The binder covered a largely hydrophobic patch on its target, a DUF1858 domain-containing protein. Helices there presented methionine, phenylalanine and proline side chains, with polar residues and exposed backbone groups among them and in the adjoining loops. All structures and binding effects described here were computed, and none was measured.

Target sequence: MNTTKKLVTKDSVIGDVIRENPGAKDVIQKYFGGGCFTCPGINMESISFGSMMHNLDPEKIVREINELAD

Starting binder, a 92-residue miniprotein: SLFLRQARRKERMIRENLREATEKQYKSDNPRVDVEMTRTSKNEVEFLIVVTGLRPQPKPPIPGSVLEFRARWRLDGGRASFRLFLIEARNQ

Folding the sequences together gives this model.
Amino acid sequence: MNTTKKLVTKDSVIGDVIRENPGAKDVIQKYFGGGCFTCPGINMESISFGSMMHNLDPEKIVREINELAD
Amino acid sequence: SLFLRQARRKERMIRENLREATEKQYKSDNPRVDVEMTRTSKNEVEFLIVVTGLRPQPKPPIPGSVLEFRARWRLDGGRASFRLFLIEARNQ
Repeated sequence: MNTTKKLVTKDSVIGDVIRENPGAKDVIQKYFGGGCFTCPGINMESISFGSMMHNLDPEKIVREINELAD
Repeated sequence: SLFLRQARRKERMIRENLREATEKQYKSDNPRVDVEMTRTSKNEVEFLIVVTGLRPQPKPPIPGSVLEFRARWRLDGGRASFRLFLIEARNQ
């Protein structure tokens, strides 16, 4: 399908991803833990940044989130 | 020593990531990010982080031109946890 869907990338800010993509919070919580989703830091942190701090591959997380949008 | 090397790598990642993020989000030319390790143990590090040089924006992610964070990074048996806490946001 060749619609103008906005895809999440490793550079996307975690807070924006959670607000804009239903179900993304559960994926992020699975990989990063149930921590501070109201923490101001999520408005500054990219998926890439969080992944590196958790020793995770950001592309795996991005792929899972983009697959949620069917 | 291995953990300290990992902690120094995280310090550099924090500095680079926040500089890039604030440069984009505050449309600022090369904002300064100062990072200091304030406490260390065998598996946990705390950082004090100060971001300066941010241009005022109408709707910033966090209001202010100087932001101060504390971060906690912990590594237990290969599992990492990371928390970033805003301490203060001010103008100057």

In the starting model, the binder's first helix laid K10, M13, I14 and N17 across target residues F49, M52 and M53. From the binder's strands, W73, A80 and F82 met the same region around target M53 and H54, while binder P61, I62 and L86 covered target P40 and M44. Each mutant was made from the running best, which at first was this starting design, and was compared with it. Substitution positions always refer to the binder.

## Mutant 1: positions 21 and 25

This mutant combined A to Y at position 21 with Q to T at position 25, both in the first helix. A21 had grazed target M44, and Q25 had grazed target N43 and M44. The predicted effect on the binder's hold was a loosening, and the pair was dropped.

The mutant could not be placed reliably on the target, so its contacts were unknown. Tyrosine may have been too bulky, or threonine may have suited the helix less well than glutamine, but neither was tested alone.

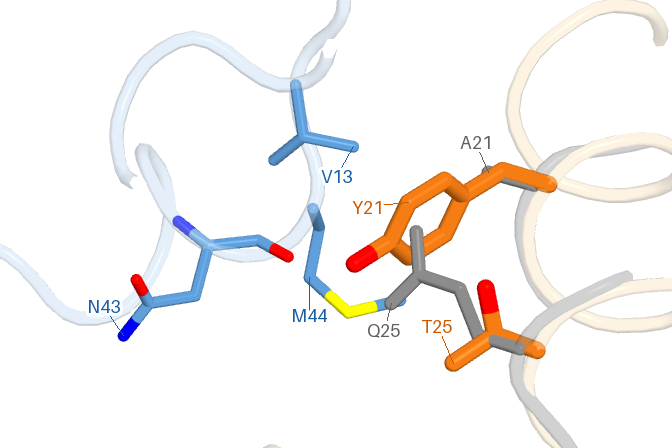
A to Y at position 21 and Q to T at position 25, overlaid on the earlier pose, with old side chains gray, new ones orange and target V13, N43 and M44 blue. Here and below, any dashes link polar atoms that lie close in one sampled model; the discussion ignores those that don't recur across predictions.

## Mutant 2: position 61

P to Y at position 61 replaced a loop proline that rested against target M44. The expectation from the model was that this weakened binding, so proline stayed.

No dependable bound arrangement emerged. Proline restricts the backbone, and it may have held the loop in a shape that fitted against target M44, something a larger, more flexible residue would do less well.

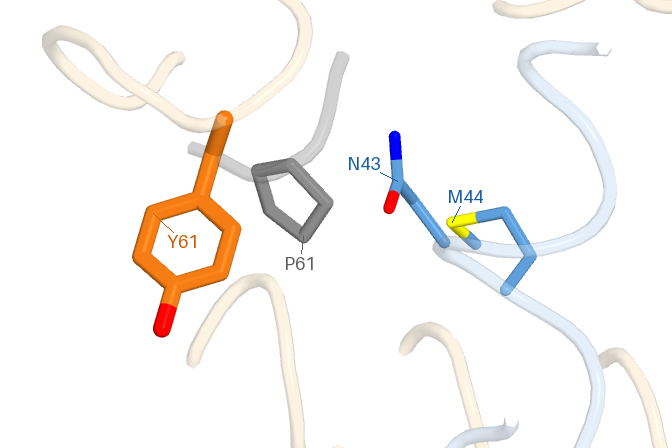
P to Y at position 61, overlaid on the earlier pose beside target N43 and M44.

## Mutant 3: position 82

F to I at position 82 altered the fourth strand, where the phenylalanine ring lay against target F49 and M53. What this did, basically, was reduce predicted binding sharply, and it was not kept.

The model gave no trustworthy placement. Isoleucine is also hydrophobic, but it is shorter and has no flat face, so the ring's reach and shape probably mattered. Aromatic rings pair well with both phenylalanine and methionine.

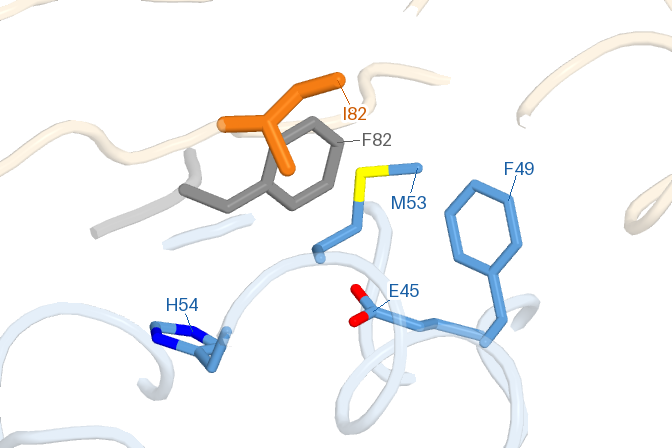
F to I at position 82, with target E45, F49, M53 and H54.

## Mutant 4: positions 14 and 86

I to F at position 14 came with L to M at position 86. In the first helix, I14 had touched target F49 and M53, while L86 on the fourth strand had touched target P40. The pair was a predicted loss for binding, and the starting design remained the running best.

The bound position was too uncertain to read contacts from. Both substitutions kept hydrophobic character while changing shape, which suggested a poorer fit at one site or both.

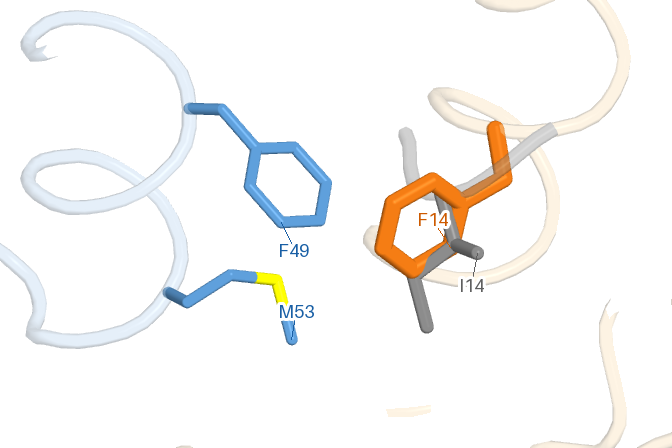
I to F at position 14, overlaid on the earlier pose beside target F49 and M53.

## Mutant 5: positions 10 and 73

K to F at position 10 was paired with W to M at position 73. K10, in the first helix, had hydrogen-bonded to the backbone of target M52 and leaned on M53. W73, on the third strand, had hydrogen-bonded to the backbone of target M53. According to the prediction, the pair made the binder far worse at holding the target, and it was discarded.

No reliable complex was obtained. Neither new side chain can donate a hydrogen bond to a backbone carbonyl, a plausible cause, although the two effects could not be separated here.

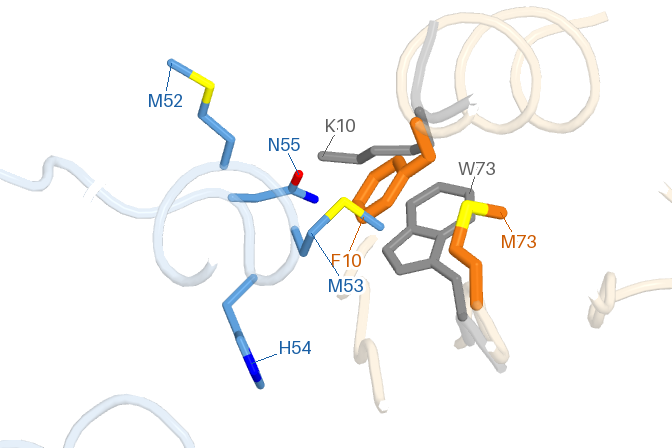
K to F at position 10 and W to M at position 73, overlaid on the earlier pose beside target M52, M53, H54 and N55.

## Mutant 6: position 22

T to A at position 22 trimmed a first-helix residue that only brushed target M44. The effect on the binder's computed hold was a large tightening, and this mutant became the running best.

A22 still only brushed target M44, but the binder shifted on the target. Binder A21 now sat against target M44, and binder Y26 lay against target N43 and hydrogen-bonded to its backbone. Alanine is smaller than threonine and favors helices more, so it may have steadied the helix or let it settle closer. A substitution can act mainly through its neighbors.

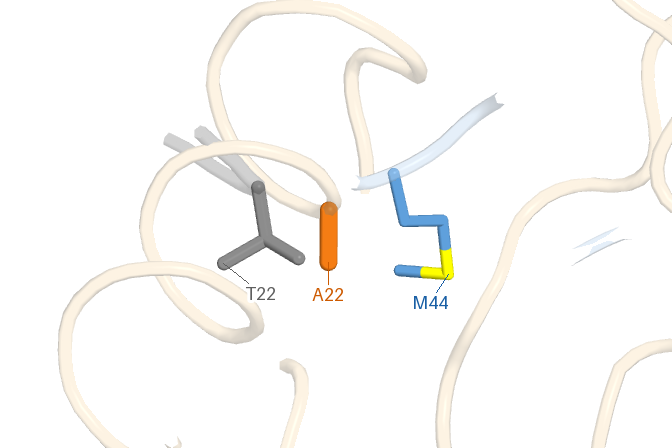
T to A at position 22, with target M44.

## Mutant 7: position 79

R to N at position 79 changed a fourth-strand residue that had no consistent contact with the target. The model's guess was that this greatly weakened binding, so arginine was retained.

The mutant's placement was uncertain, and the contacts did not explain the result. Asparagine is a poor strand former and might have disturbed neighboring binder A80, or the lost charge might have mattered.

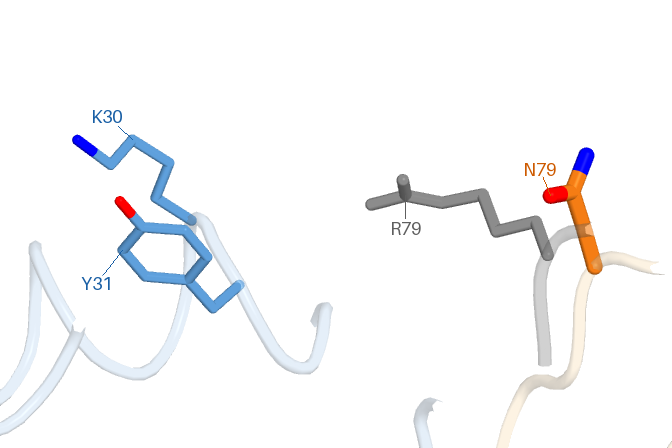
R to N at position 79, with target K30 and Y31.

## Mutant 8: position 80

A to Y at position 80 enlarged a fourth-strand residue that nestled against target H54 and N55 and hydrogen-bonded to H54 through its own backbone. In essence, the substitution reduced predicted binding, and alanine stayed.

Y80 kept all of those contacts, so they offered no explanation. One possibility was that a large ring fitted awkwardly where the binder's backbone came so close to the target.

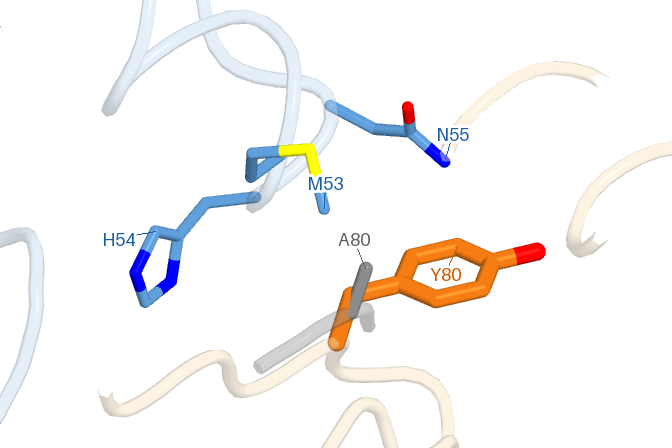
A to Y at position 80, with target M53, H54 and N55.

## Mutant 9: position 75

L to Y at position 75 replaced a third-strand leucine in glancing contact with target N55. The substitution was binding-neutral in the prediction and was not carried forward.

Y75 touched target N55 just as lightly, while binder R83 lost a hydrogen bond to the backbone of target G34. Position 75 probably lay far enough toward the rim to accommodate either side chain.

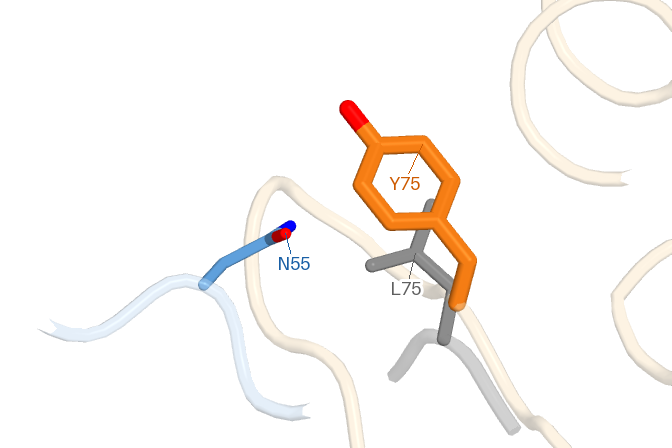
L to Y at position 75, with target N55.

## Mutant 10: position 13

M to I at position 13 changed a first-helix methionine that, in the running best, lay against target M53. According to the prediction, this made the binder better at holding the target. It joined A22 in the new running best.

I13 reached target F49, M52 and M53. Elsewhere, binder Q6 gained a hydrogen bond to target N55, and binder L18 met target F49. A branched hydrophobic side chain may have filled this spot more snugly than methionine, with less flexibility to give up on binding.

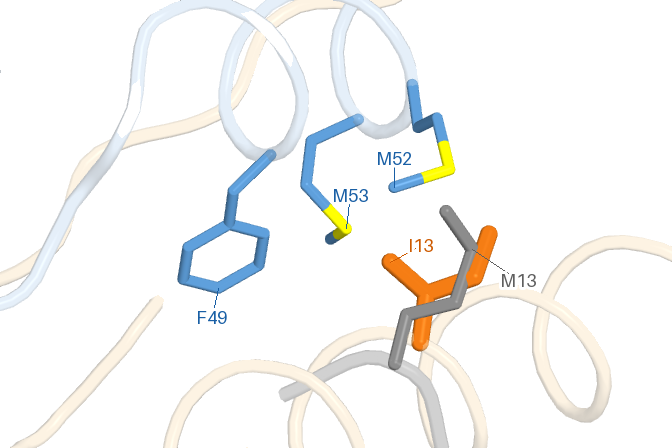
M to I at position 13, with target F49, M52 and M53.

## Mutant 11: position 26

Y to D at position 26 removed a first-helix ring that lay over target N43 and M44 and hydrogen-bonded to the N43 backbone. The modelled hold came out neither tighter nor looser, and the running best kept tyrosine.

D26 made no lasting contact, and binder Q25 lost its contact with target V13. The tyrosine's interactions apparently contributed little, perhaps because water could readily replace them at the edge of the interface.

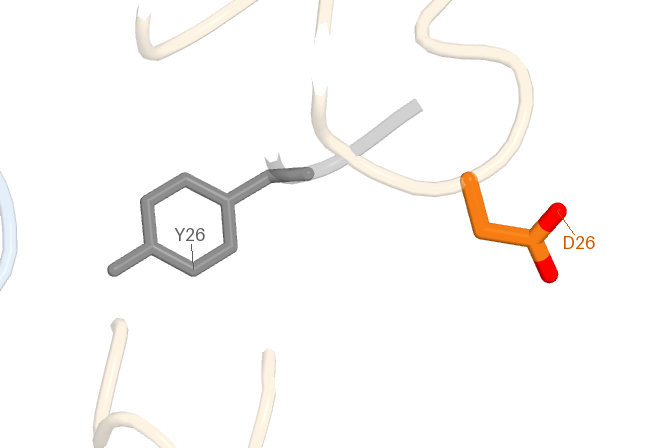
Y to D at position 26, with the old binder overlaid on the new pose and no target residue near enough to draw.

## Mutant 12: positions 17 and 23

N to H at position 17 came with E to A at position 23, both in the first helix. N17 had rested on target F49, whereas E23 had no regular partner on the target. The computed expectation was that the pair strengthened binding, and both entered the running best.

H17 hydrogen-bonded to the backbone of target M44 and lay against E45 and F49. Binder Q25 gained a hydrogen bond to the target N43 backbone, and binder P61 settled against target N43 and M44. Meanwhile, binder Q6 lost its bond to target N55, and binder L18 left target M44 and F49. Histidine's ring, both flat and polar, may have suited this mixed surface, but alanine may also have stabilized the helix, so the credit belonged to the pair.

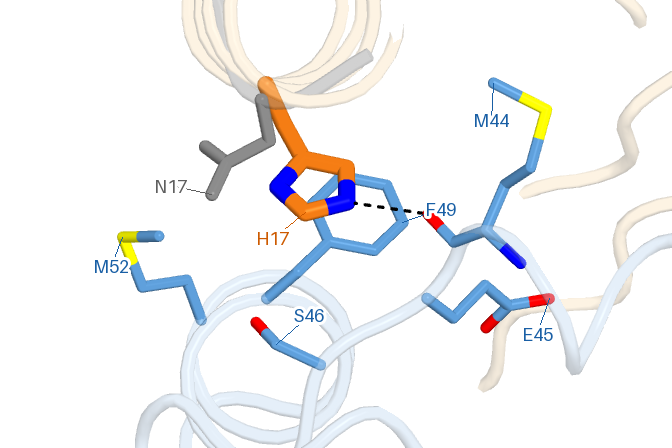
N to H at position 17, with target M44, E45, S46, F49 and M52.

## Mutant 13: position 69

F to Y at position 69 added a hydroxyl to a third-strand ring that skimmed target G41 and M44. What that did, basically, was reduce modelled binding, so phenylalanine stayed.

Y69 skimmed only target M44. Binder L18 gained contact with that methionine, but binder Y26 and P61 lost theirs, and the P61 backbone lost its hydrogen bond to target N43. The hydroxyl may have been hard to accommodate in these nonpolar surroundings, displacing the loop.

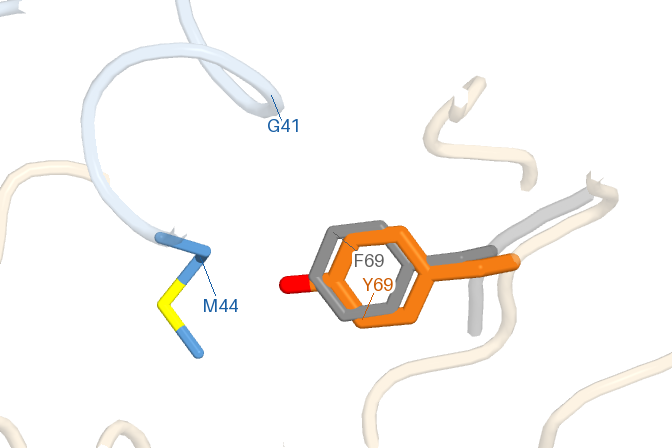
F to Y at position 69, with target G41 and M44.

## Mutant 14: positions 80 and 86

A to E at position 80 was combined with L to Y at position 86, both on the fourth strand. A80 had touched target H54 and N55, with its backbone bonded to H54, and L86 had covered target P40. The pair was a large predicted loss for binding and was set aside.

Y86 still covered target P40, but E80 lost the backbone bond and only grazed target M53, H54 and N55. Binder K10 lost its bond to target N55, and binder W73 lost both its bond and its close fit to target M53. This pattern suggested, as mutant 8 had, that position 80 had little room, although the tyrosine could also have contributed.

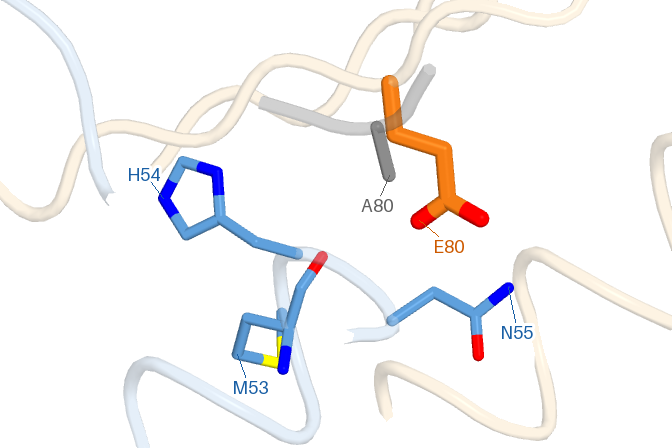
A to E at position 80, with target M53, H54 and N55.

## Mutant 15: position 83

R to K at position 83 exchanged one positive side chain for another on the fourth strand, where arginine lay against target G35. According to the prediction, the binder was no better or worse at holding the target, and arginine remained.

K83 hydrogen-bonded to the backbone of target G34. Binder L18 gained contact with target M44, while binder F82 lost contact with target H54. Either long, positive side chain seemed able to serve beside this glycine-rich stretch.

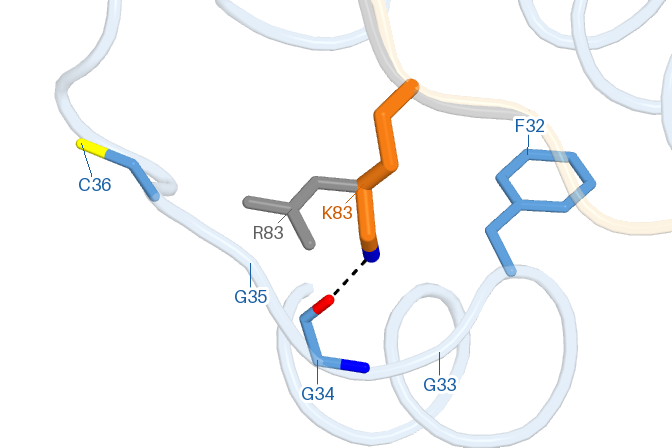
R to K at position 83, with target F32, G33, G34, G35 and C36.

## Mutant 16: position 10

K to F at position 10 was now made alone. In the running best, this first-helix lysine lay along target M53 and hydrogen-bonded to N55 and the M52 backbone. The predicted effect was a far looser hold, and lysine was kept.

F10 still touched target M53 but made neither bond. Binder I13 and W73 no longer sat snugly against target M53, and binder A80 slipped off target N55. New contacts, from binder F69 to target M44 and from the binder F82 backbone to target H54, evidently did not compensate. Lysine probably did two jobs, with its carbon chain covering methionine and its amino group bonding, and phenylalanine could do only the first.

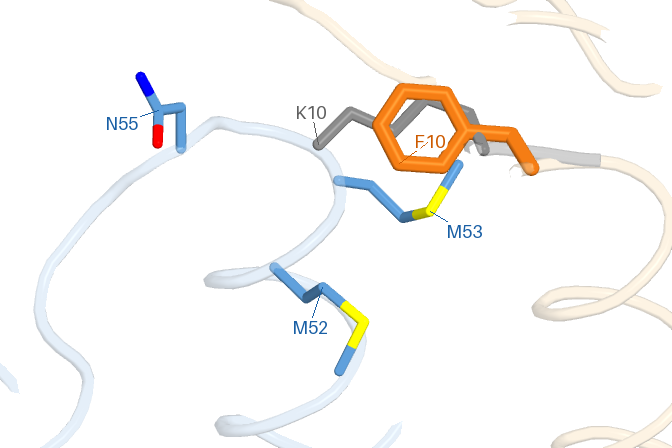
K to F at position 10, with target M52, M53 and N55.

## Mutant 17: position 13

I to L at position 13 moved the branch point of a first-helix side chain that touched target F49, M52 and M53. The model's guess was that this left binding unchanged, so isoleucine stayed.

L13 kept target M52 and M53 but not F49. Binder R83 gained a bond to the target G34 backbone, and binder F82 lost contact with target H54. Isoleucine's earlier advantage over methionine therefore probably reflected its compact, branched shape more than its contact with target F49.

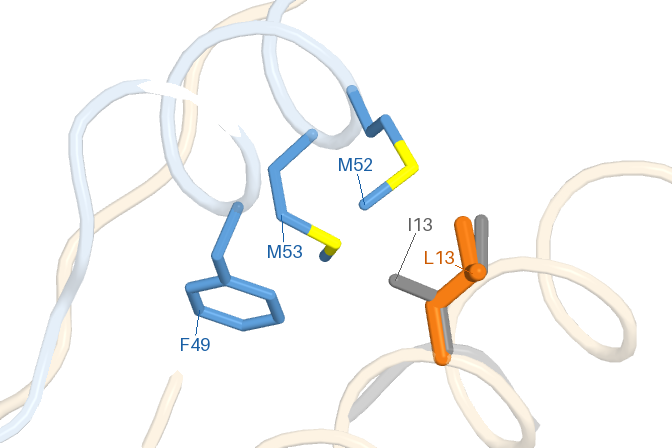
I to L at position 13, with target F49, M52 and M53.

## Mutant 18: position 21

A to V at position 21 modestly enlarged a first-helix residue that only just reached target M44. Basically, this left predicted binding as it was, and alanine was retained.

V21 and binder F69 both made fuller contact with target M44, while binder Q25 lost its hydrogen bond to the target N43 backbone. The added hydrophobic contact may have been offset by that loss, or by valine's weaker preference for helices.

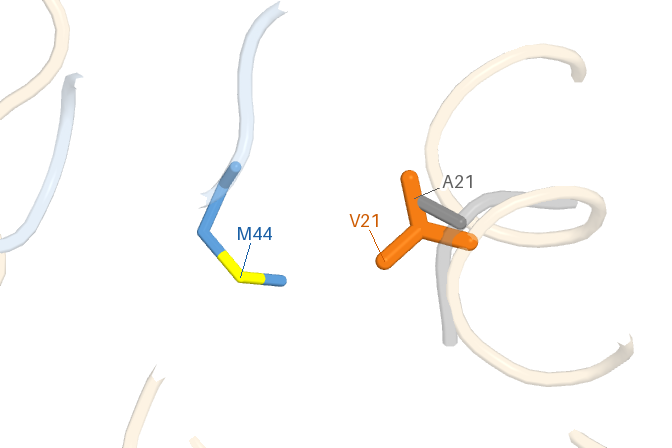
A to V at position 21, with target M44.

## Mutant 19: position 67

L to Y at position 67 replaced a third-strand leucine that pressed against target M44. This was a large loss for computed binding, and the running best stood.

Y67 had no stable contact with the target. Binder P61 also came away from target N43 and M44, losing its backbone hydrogen bond to N43. The longer, partly polar tyrosine probably did not fit the leucine's space and disturbed the nearby loop.

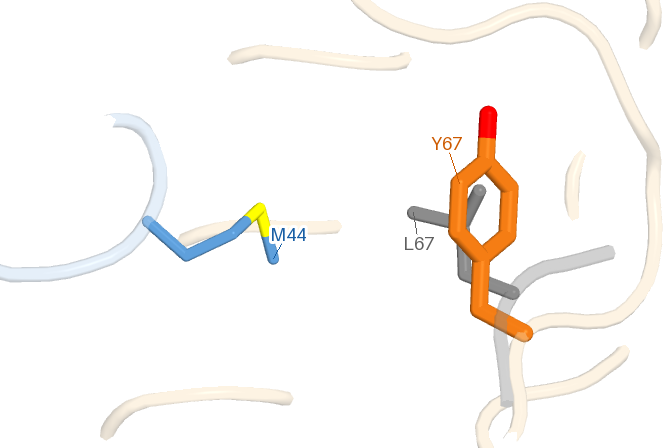
L to Y at position 67, with target M44.

## The overall best design

The best design was mutant 12, which was predicted to bind far better than the start. It carried M to I at position 13, N to H at position 17, T to A at position 22 and E to A at position 23.

Final sequence: SLFLRQARRKERIIREHLREAAAKQYKSDNPRVDVEMTRTSKNEVEFLIVVTGLRPQPKPPIPGSVLEFRARWRLDGGRASFRLFLIEARNQ

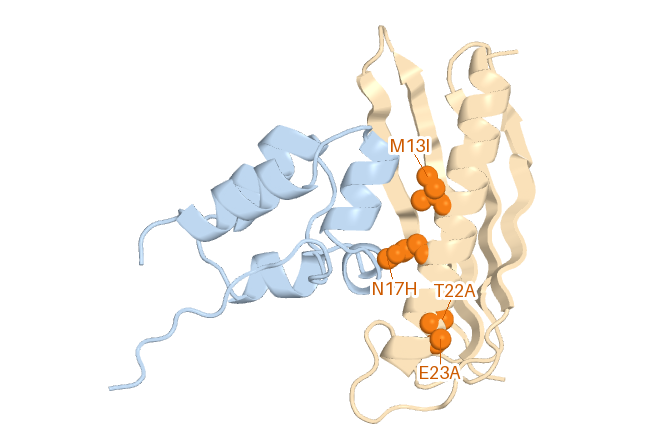
The whole final complex, with the target pale blue, the binder pale orange and the side chains that differ from the start shown as orange spheres.

## What this target wants from a binder

Around target F49, M52 and M53, the predictions favored closely fitted hydrophobic side chains: phenylalanine at binder position 82, and isoleucine or leucine at 13. Beside these, they favored lysine at 10, bonding to the target's M52 backbone and N55, and a small alanine at 80, whose backbone bonded to target H54. Binder I14, W73 and L86 also belonged to the interface and looked worth keeping, although each was changed only in a pair.

Around target M44, the predictions favored proline at binder position 61, leucine at 67 and phenylalanine at 69. In the first helix they strongly favored alanine over threonine at 22, and also favored histidine at 17 together with alanine at 23. Positions 26, 75 and 83 tolerated the substitutions tried, and 21 tolerated valine.

The predictions argued against tyrosine at binder positions 61, 67, 69 and 80, against trading the hydrogen bonds at 10 for a plain aromatic ring, and against replacing the ring at 82 with isoleucine. They also favored keeping arginine over asparagine at 79, even though that arginine had no lasting contact with the target.